Designing a minibinder against phosphotransferase system component IIA

The target is phosphotransferase system component IIA from Halobacteria, possibly a single domain of it.

Target sequence: MQTESLELTGETDEAVLTELGAYAYDQGWADKSYADALLAREADYPTGLDIPTMGFGIAIPHADPDHVTEQAVLLGLPPAGESIAFRSMDNPDERVDAEVVVLLLVTDTDGYSSFLSNLAKLFQAEEFAELTKRRDADGLLDLVVERCVDFDG

Starting binder: MRSRREERREERELAERLLEIIRRFRRVFKYSPEADDEELDEVLKQMRRFFEEFKEEVPEFESEELRRLFKEFAELRAKMKLKVHFRRFRRR

Modelled complex:
């Protein structure tokens, strides 16, 4: 599984999804239509998730595995003090201010359940929130690898 | 203006209720591989109702146990939401 980060320049969820999808294509992780697939999927199934226990928000965009050739986690980080508004996974009429955008490039949904469970737990961790607020990209990548990729629990 | 005694009693009652809800939804999560999408969507609606209720009833957590239990419920809810969100690819 590949893990990378990208400093985001887009100011909207659509701009950010296009930016992340283009990066994934340039890396050879996804096909050229992946960004459009992300936009379509987000429109139908919003991924904004508030973490009230830690006082921040995230987004977890993903699209059809048919577009994906490499499993990866791409962390999109807006500049410090900024966030990207995504529609809420709970209620599409609500917005979540995402301080990190976690792009999930999935090739196969079978056997992905353990990774997702570990990721959900990681989002509730103080370490994740602190690293996000500092925009510590390397620290975040290390934590994802340690807690979600290499973790056998 | 509630007394400290009333606040402690209320927080203990909330903690007991939240623990019961967590046990209920941990069982649902354990059997969720066998549930269809419509069943899981209904579960998520129920979890959301409880989450919103607790968020409004405990605006300032003074009990360490209550804060811990609410975090456990939030983790369980996040796991379920991600699971349902990703299953929608398998049902095409």
């Amino acid at each position: 599984m590949q893990t990378e980060s990208l400093e985001l320049t887009g100011e909207t969820d659509e701009a950010v999804l296009t930016e992340l999808g283009a990066y994934a294509y340039d890396q050879g992780w996804a096909d050229k239509s992946y960004a459009d697939a992300l936009l379509a999927r987000e429109a139908d199934y919003p991924t904004g998730l508030d973490i009230p226990t830690m006082g921040f928000g995230i987004a977890i965009p993903h699209a059809d595995p048919d577009h994906v050739t490499e499993q990866a986690v791409l962390l999109g980080l807006p500049p410090a003090g900024e966030s990207i508004a995504f529609r809420s996974m709970d209620n599409p009429d609500e917005r979540v201010d995402a301080e990190v955008v976690v792009l999930l490039l999935v090739t196969d949904t079978d056997g992905y359940s353990s990774f997702l469970s570990n990721l959900a737990k990681l989002f509730q961790a103080e370490e994740f929130a602190e690293l996000t607020k500092r925009r510590d990209a390397d620290g975040l990548l290390d934590l994802v690898v340690e807690r979600c990729v290499d973790f056998d629990g | 203006m509630r007394s400290r005694r009333e606040e402690r009693r209320e927080e203990r009652e909330l903690a007991e209720r939240l623990l019961e809800i967590i046990r209920r939804f941990r069982r649902v999560f354990k059997y969720s591989p066998e549930a269809d999408d419509e069943e899981l969507d209904e579960v998520l609606k129920q979890m959301r109702r409880f989450f919103e209720e607790f968020k409004e009833e405990v605006p300032e957590f003074e009990s360490e146990e209550l804060r811990r239990l609410f975090k456990e419920f939030a983790e369980l809810r996040a796991k379920m939401k991600l699971k349902v969100h990703f299953r929608r690819f398998r049902r095409r």

All structures and binding outcomes here are predictions from a modeled interface, not measurements.

1. What does R77E/K81F do to the starting binder, whose Arg77 and Lys81 both form salt bridges with the target's Asp90, with Lys81 also lying against Met89? The variant is predicted to bind far worse and is dropped. The model cannot place it reliably, so its contacts are unknown. Removing both positive charges and putting a negative one near Asp90 is a plausible cause, though the bulky phenylalanine may contribute.

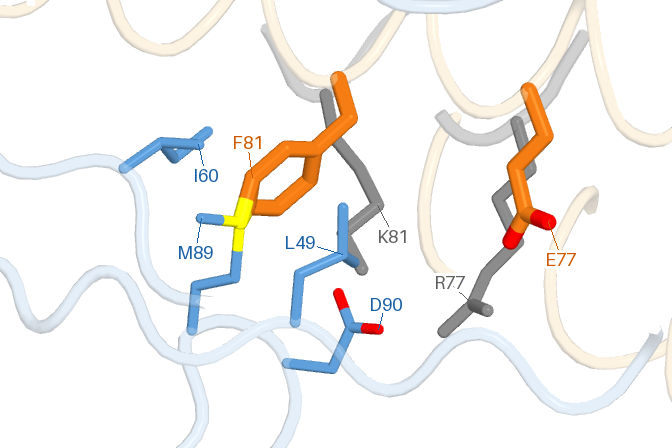
R77E/K81F near the target's Leu49, Ile60, Met89 and Asp90, with old side chains gray, new ones orange and target residues blue. In every panel, a dashed line is a polar contact in that particular model; the description keeps to bonds found in a majority of the models.

2. How does K79N/F86V/F89I fare, when binder Lys79 rests on the target's Ser117 and Ala120, Phe86 sits among His62, Leu104, Val106, Tyr112 and Leu116, and Phe89 covers Arg41, His62 to Pro65 and Thr109? Predicted affinity hardly changes, so the starting binder remains the current lead. Asn79 and Val86 only graze the target, while Ile89 settles against its Arg41, Tyr45 and His62. Losses at one position may offset gains at another.

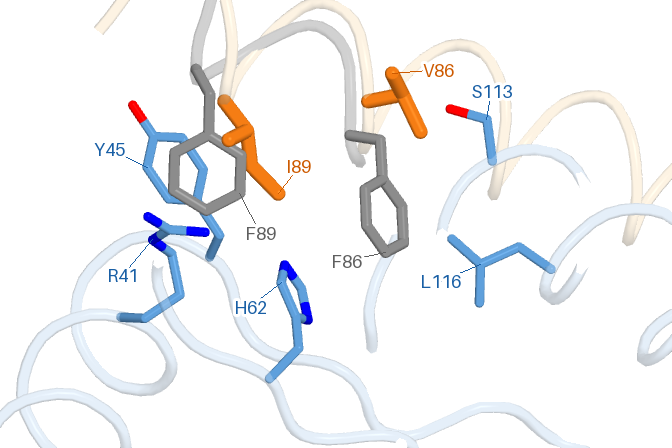
F86V and F89I near the target's Arg41, Tyr45, His62, Ser113 and Leu116, with the old binder laid onto the new pose.

3. What happens with K81I alone, which replaces the binder lysine that touches the target's Met89 and pairs with Asp90? Predicted binding is stronger, and the variant becomes the current lead. Ile81 stays against Met89 and Asp90 and also reaches the target's Leu49. A branched hydrocarbon probably suits the leucine and methionine well enough to outweigh the lost salt bridge.

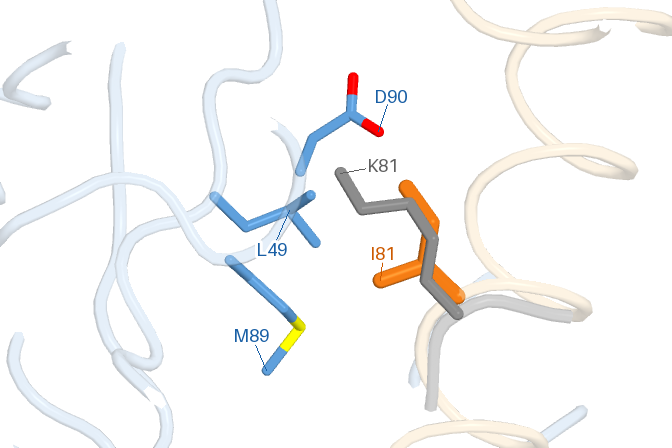
K81I with the target's Leu49, Met89 and Asp90.

4. Where does L44T/R77E/L82I lead, given that binder Leu44 brushes the target's Asp90, Arg77 pairs with it, and Leu82 contacts Ile60, Met89 and Ala120? The variant underperforms in silico and is set aside. Thr44 makes no lasting contact, and Ile82 meets the target's Leu49, Ile60, Leu116 and Ala120. Glu77 now holds a negative charge close to Asp90, making repulsion the likeliest explanation, although that substitution is not tested alone.

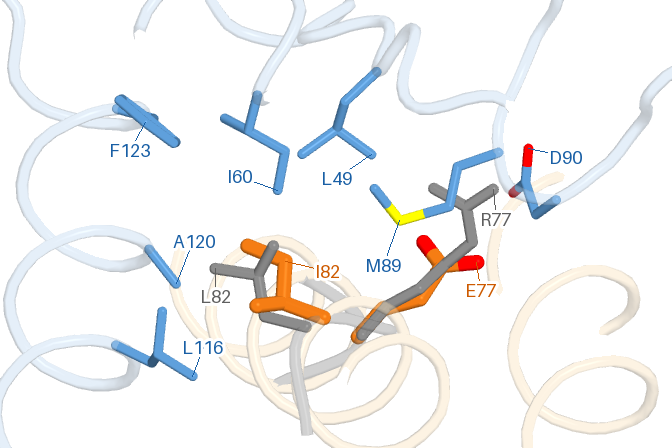
L82I and R77E near the target's Leu49, Ile60, Met89, Asp90, Leu116 and Ala120.

5. Does R88K matter, where the binder's arginine leans on the target's Tyr45? The model sees little difference, and the current lead stands. Lys88 keeps the charge but only skims the target's Arg41 and Tyr45, suggesting that the arginine's closer contact adds little.

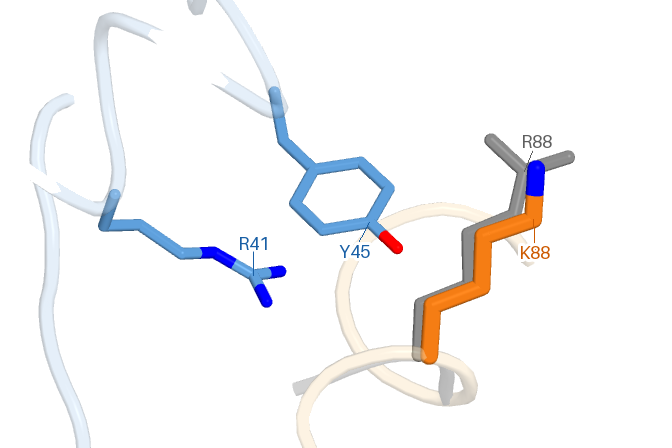
R88K beside the target's Arg41 and Tyr45.

6. What about R91N, at a binder arginine with no consistent contact with the target? Predicted affinity stays about level, and the substitution is not kept. Asn91 does not engage the target either, so this charge appears dispensable.

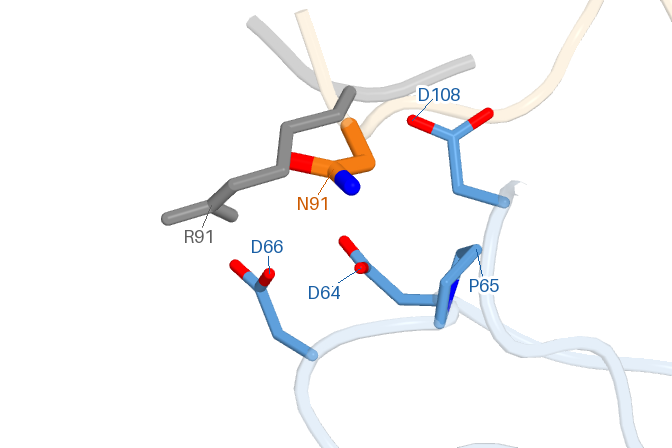
R91N with the target's Asp64, Pro65, Asp66 and Asp108.

7. What follows from F89V, which shrinks the binder ring spanning the target's Arg41, His62 to Pro65, Val106 and Thr109? The variant is predicted to bind better and takes over as the current lead. Val89 touches just the target's Arg41 and Tyr45, while farther away binder Lys71 gains contact with Met54. The shorter reach does not itself explain the gain; perhaps a smaller side chain lets the helix seat more comfortably.

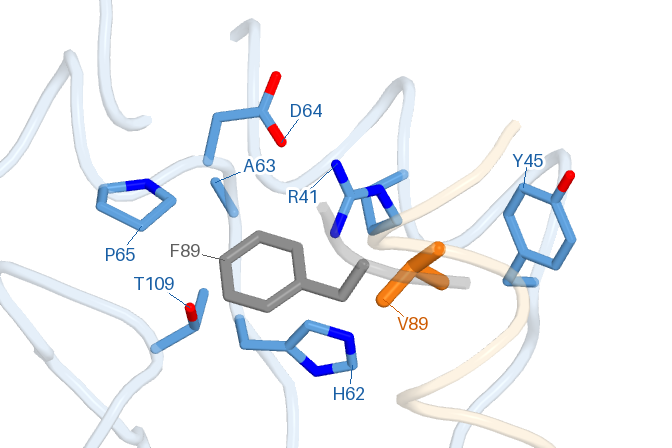
F89V among the target's Arg41, Tyr45, His62, Ala63, Asp64, Pro65 and Thr109.

8. Can F29Y make a difference from the binder's first helix, where Phe29 has no regular contact with the target? Predicted binding is essentially unchanged, so the current lead stays. Tyr29 just reaches the target's Ser117, and a salt bridge appears between binder Arg90 and target Asp110, but neither brings a clear benefit.

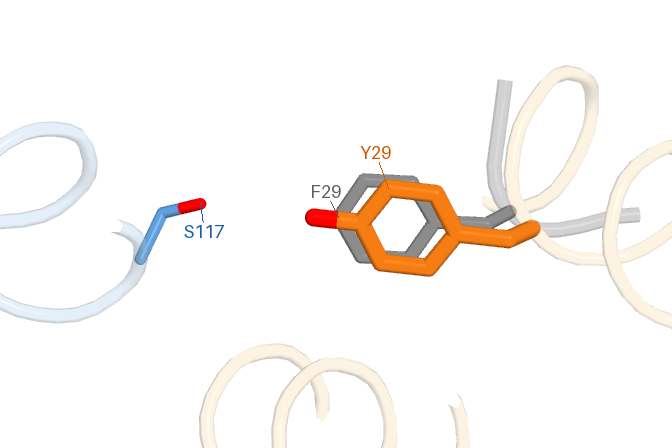
F29Y near the target's Ser117.

9. How does the binder respond to E75D/A78W/L82E, when its Glu75 lies against the target's Lys121, Ala78 lightly meets Ala120 and Gln124, and Leu82 contacts Met89 and Ala120? By the model it is far less likely to bind, and the variant is discarded. No dependable bound arrangement emerges. A charge on a hydrophobic patch and a tryptophan in an alanine's space could each be responsible, and the shortened acid at 75 cannot be excluded.

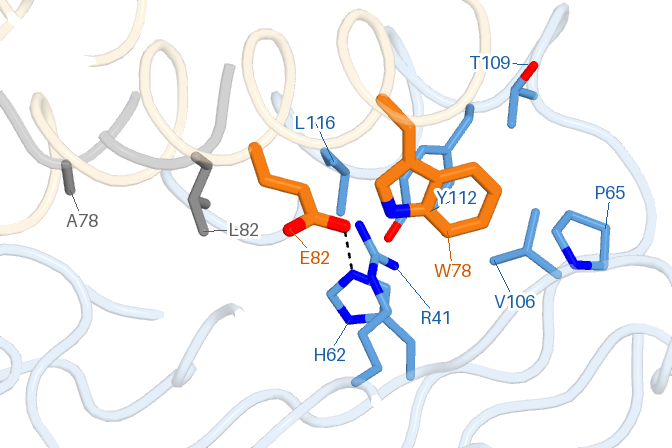
L82E and A78W, shown with the target's Arg41, His62, Pro65, Val106, Thr109, Tyr112 and Leu116.

10. What comes of K55F/L82M, which changes a binder lysine that stays clear of the target and the leucine touching its Met89 and Ala120? Predicted affinity increases, and both substitutions enter the current lead. Phe55 lies against the target's Pro52, and Met82 reaches Ile60, Leu116 and Ala120. Aromatic rings sit well on proline, and flexible methionine can adapt to an uneven hydrophobic surface, so either or both may account for the gain.

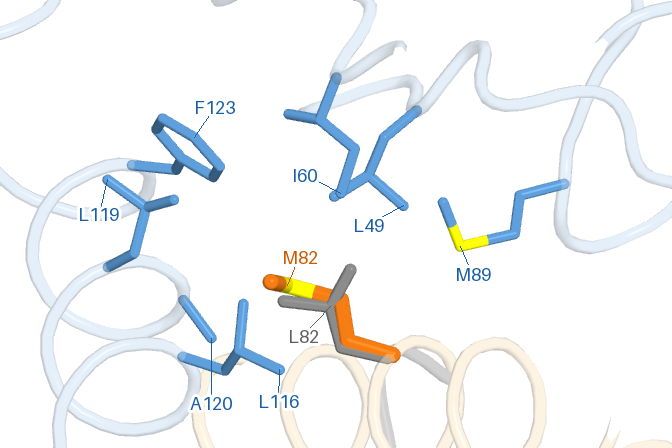
L82M among the target's Leu49, Ile60, Met89, Leu116, Leu119, Ala120 and Phe123.

11. What is the effect of L44E/A74E, with binder Leu44 now out of regular contact and Ala74 just brushing the target's Thr53 and Gln124? Predicted binding is much weaker, and neither substitution is kept. Glu44 comes to the edge of the target's Asp90, Glu74 presses against Pro52 and Thr53, and binder Arg48 loses its salt bridge with target Glu94. Repulsion at 44 and a crowded, partly buried charge at 74 are both reasonable suspects.

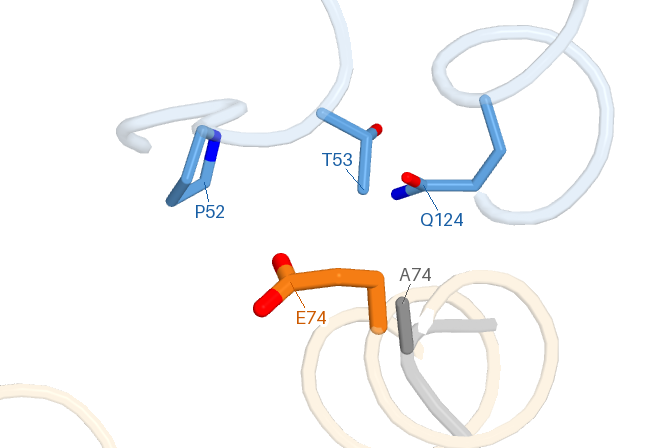
A74E beside the target's Pro52, Thr53 and Gln124.

12. What does A78V change, where the binder's alanine makes only glancing contact with the target's Ala120 and Gln124? The variant performs about equally in silico, leaving the current lead in place. Val78 sits more firmly against both residues, and binder Ala74 gains a backbone hydrogen bond to Gln124. There seems to be room for valine, but no reward for it.

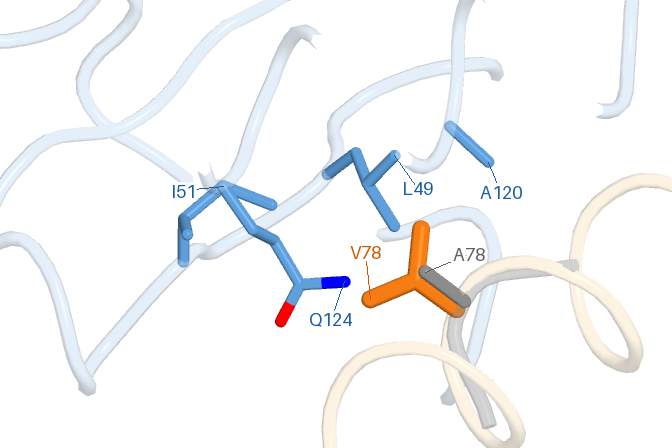
A78V with the target's Leu49, Ile51, Ala120 and Gln124.

13. How does F86I/R92I compare, given that binder Phe86 contacts the target's Ile60, His62 and Leu116, and Arg92 rests on Tyr45 and hydrogen-bonds to it? Predicted affinity decreases, so the variant is dropped. Ile86 touches the target's Tyr112 and Leu116 but not Ile60 or His62, and Ile92 loses the hydrogen bond. The binder's Arg48 and Arg77 also lose their salt bridges to Glu94 and Asp90. Since valine at 86 is tolerated in variant 2, the missing ring may be only part of the cause.

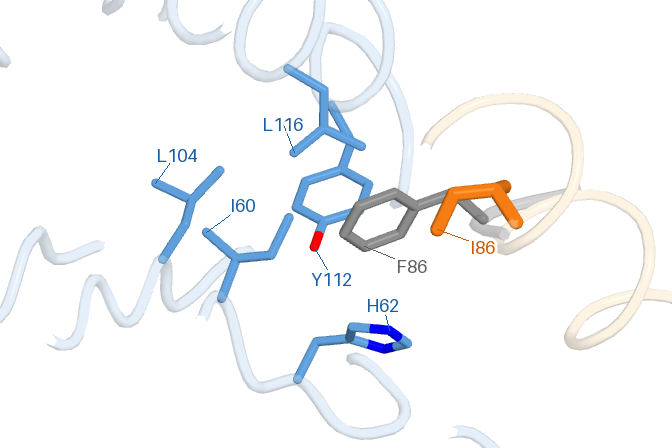
F86I among the target's Ile60, His62, Leu104, Tyr112 and Leu116.

14. What does E52R do, reversing the charge of a binder residue with no settled target contact? The variant is about as likely to bind, by the model, and is not carried forward. Arg52 forms a salt bridge with the target's Glu94, but such a pair may gain little over contact with water.

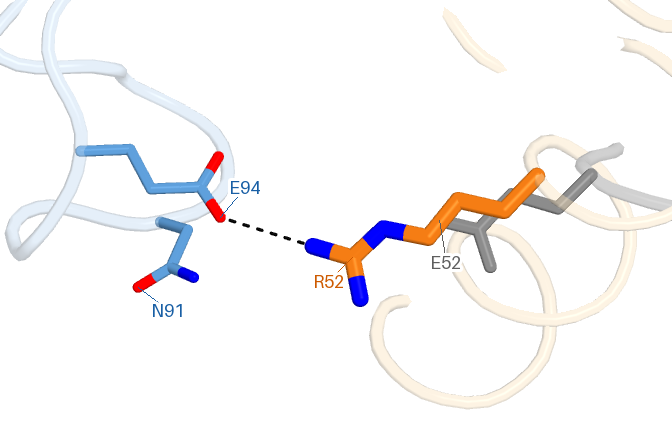
E52R near the target's Asn91 and Glu94.

15. And E7N/K30A/K71R, where binder Glu7 and Lys30 lie away from the interface and Lys71 leans on the target's Gln124? Predicted affinity holds roughly steady, as does the current lead. Asn7 and Ala30 remain out of contact, while Arg71 meets the target's Met54 and pairs with Glu126. Exchanging one surface contact for others appears to be an even trade.

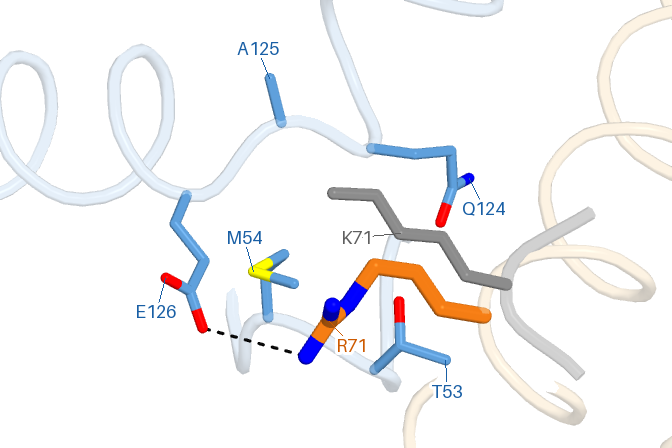
K71R with the target's Thr53, Met54, Gln124, Ala125 and Glu126.

16. What results from F70L/K71R/A74S, when binder Phe70 rests on the target's Thr53, Lys71 on Gln124, and Ala74 lightly touches both? The variant outperforms the current lead in silico and replaces it. Leu70 keeps the Thr53 contact, Arg71 lies along Thr53 and Met54, and Ser74 hydrogen-bonds to Gln124. Binder Lys79 also gains a hydrogen bond to the target's Ser117. A small hydroxyl may suit position 74, and K71R brings no gain in variant 15, but the credit here belongs to the set.

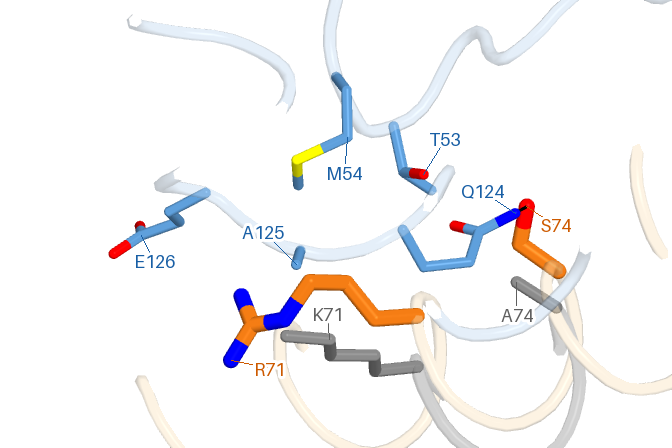
K71R and A74S near the target's Thr53, Met54, Gln124, Ala125 and Glu126.

17. How does F29Y/E52R/R77H turn out, with binder Phe29 and Glu52 off the interface and Arg77 paired with the target's Asp90? Predicted binding is much the same, and the substitutions are not adopted. Tyr29 and Arg52 form no persistent contacts, and His77 only brushes Asp90. That salt bridge therefore seems expendable here, which suggests that the R77E variants suffer more from the added negative charge or their other substitutions.

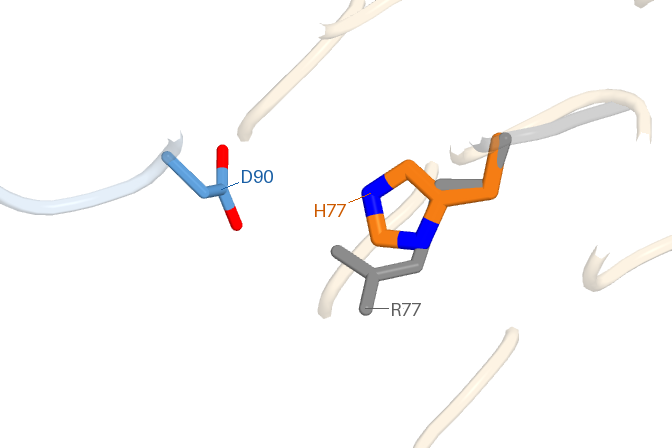
R77H beside the target's Asp90.

The best design overall is variant 16, carrying K55F/F70L/K71R/A74S/K81I/L82M/F89V. It is predicted to bind far better than the starting binder, and its interface is modeled with confidence.

Final binder: MRSRREERREERELAERLLEIIRRFRRVFKYSPEADDEELDEVLKQMRRFFEEFFEEVPEFESEELRRLLREFSELRAKMIMKVHFRRVRRR

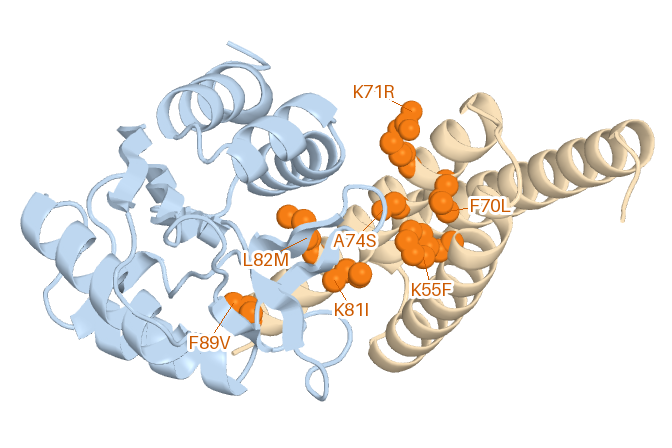
The whole final complex, with the target pale blue, the binder pale orange and the side chains that differ from the start as orange spheres.

The predictions favor a hydrophobic center on the binder's third helix: Ile81 against the target's Leu49 and Met89, Met82 against Leu49, Ile60, Leu116 and Ala120, and Phe86 against Ile60, His62, Tyr112 and Leu116. Nearby, binder His85 hydrogen-bonds to the target's His62, and position 89 does better with a small valine than with phenylalanine beside Arg41 and Tyr45. Isoleucine at 81 and valine at 89 have the clearest support, since each improves predicted binding alone.

Around that center, the favored design covers the target's Pro52 to Met54 with Phe51, Phe55, Leu70 and Arg71, and offers hydrogen bonds from Ser74 to target Gln124 and from Lys79 to target Ser117. Binder Arg48 and Arg77 face the acidic patch of Asp90 and Glu94, though histidine is tolerated at 77 and extra salt bridges bring no clear predicted gain. The predictions argue against acidic side chains at binder positions 44 and 77 near that patch, glutamate at 74 or 82, large aromatics at 78 or 81, and replacing Phe86 and Arg92 together, although each of these warnings comes from variants with several substitutions.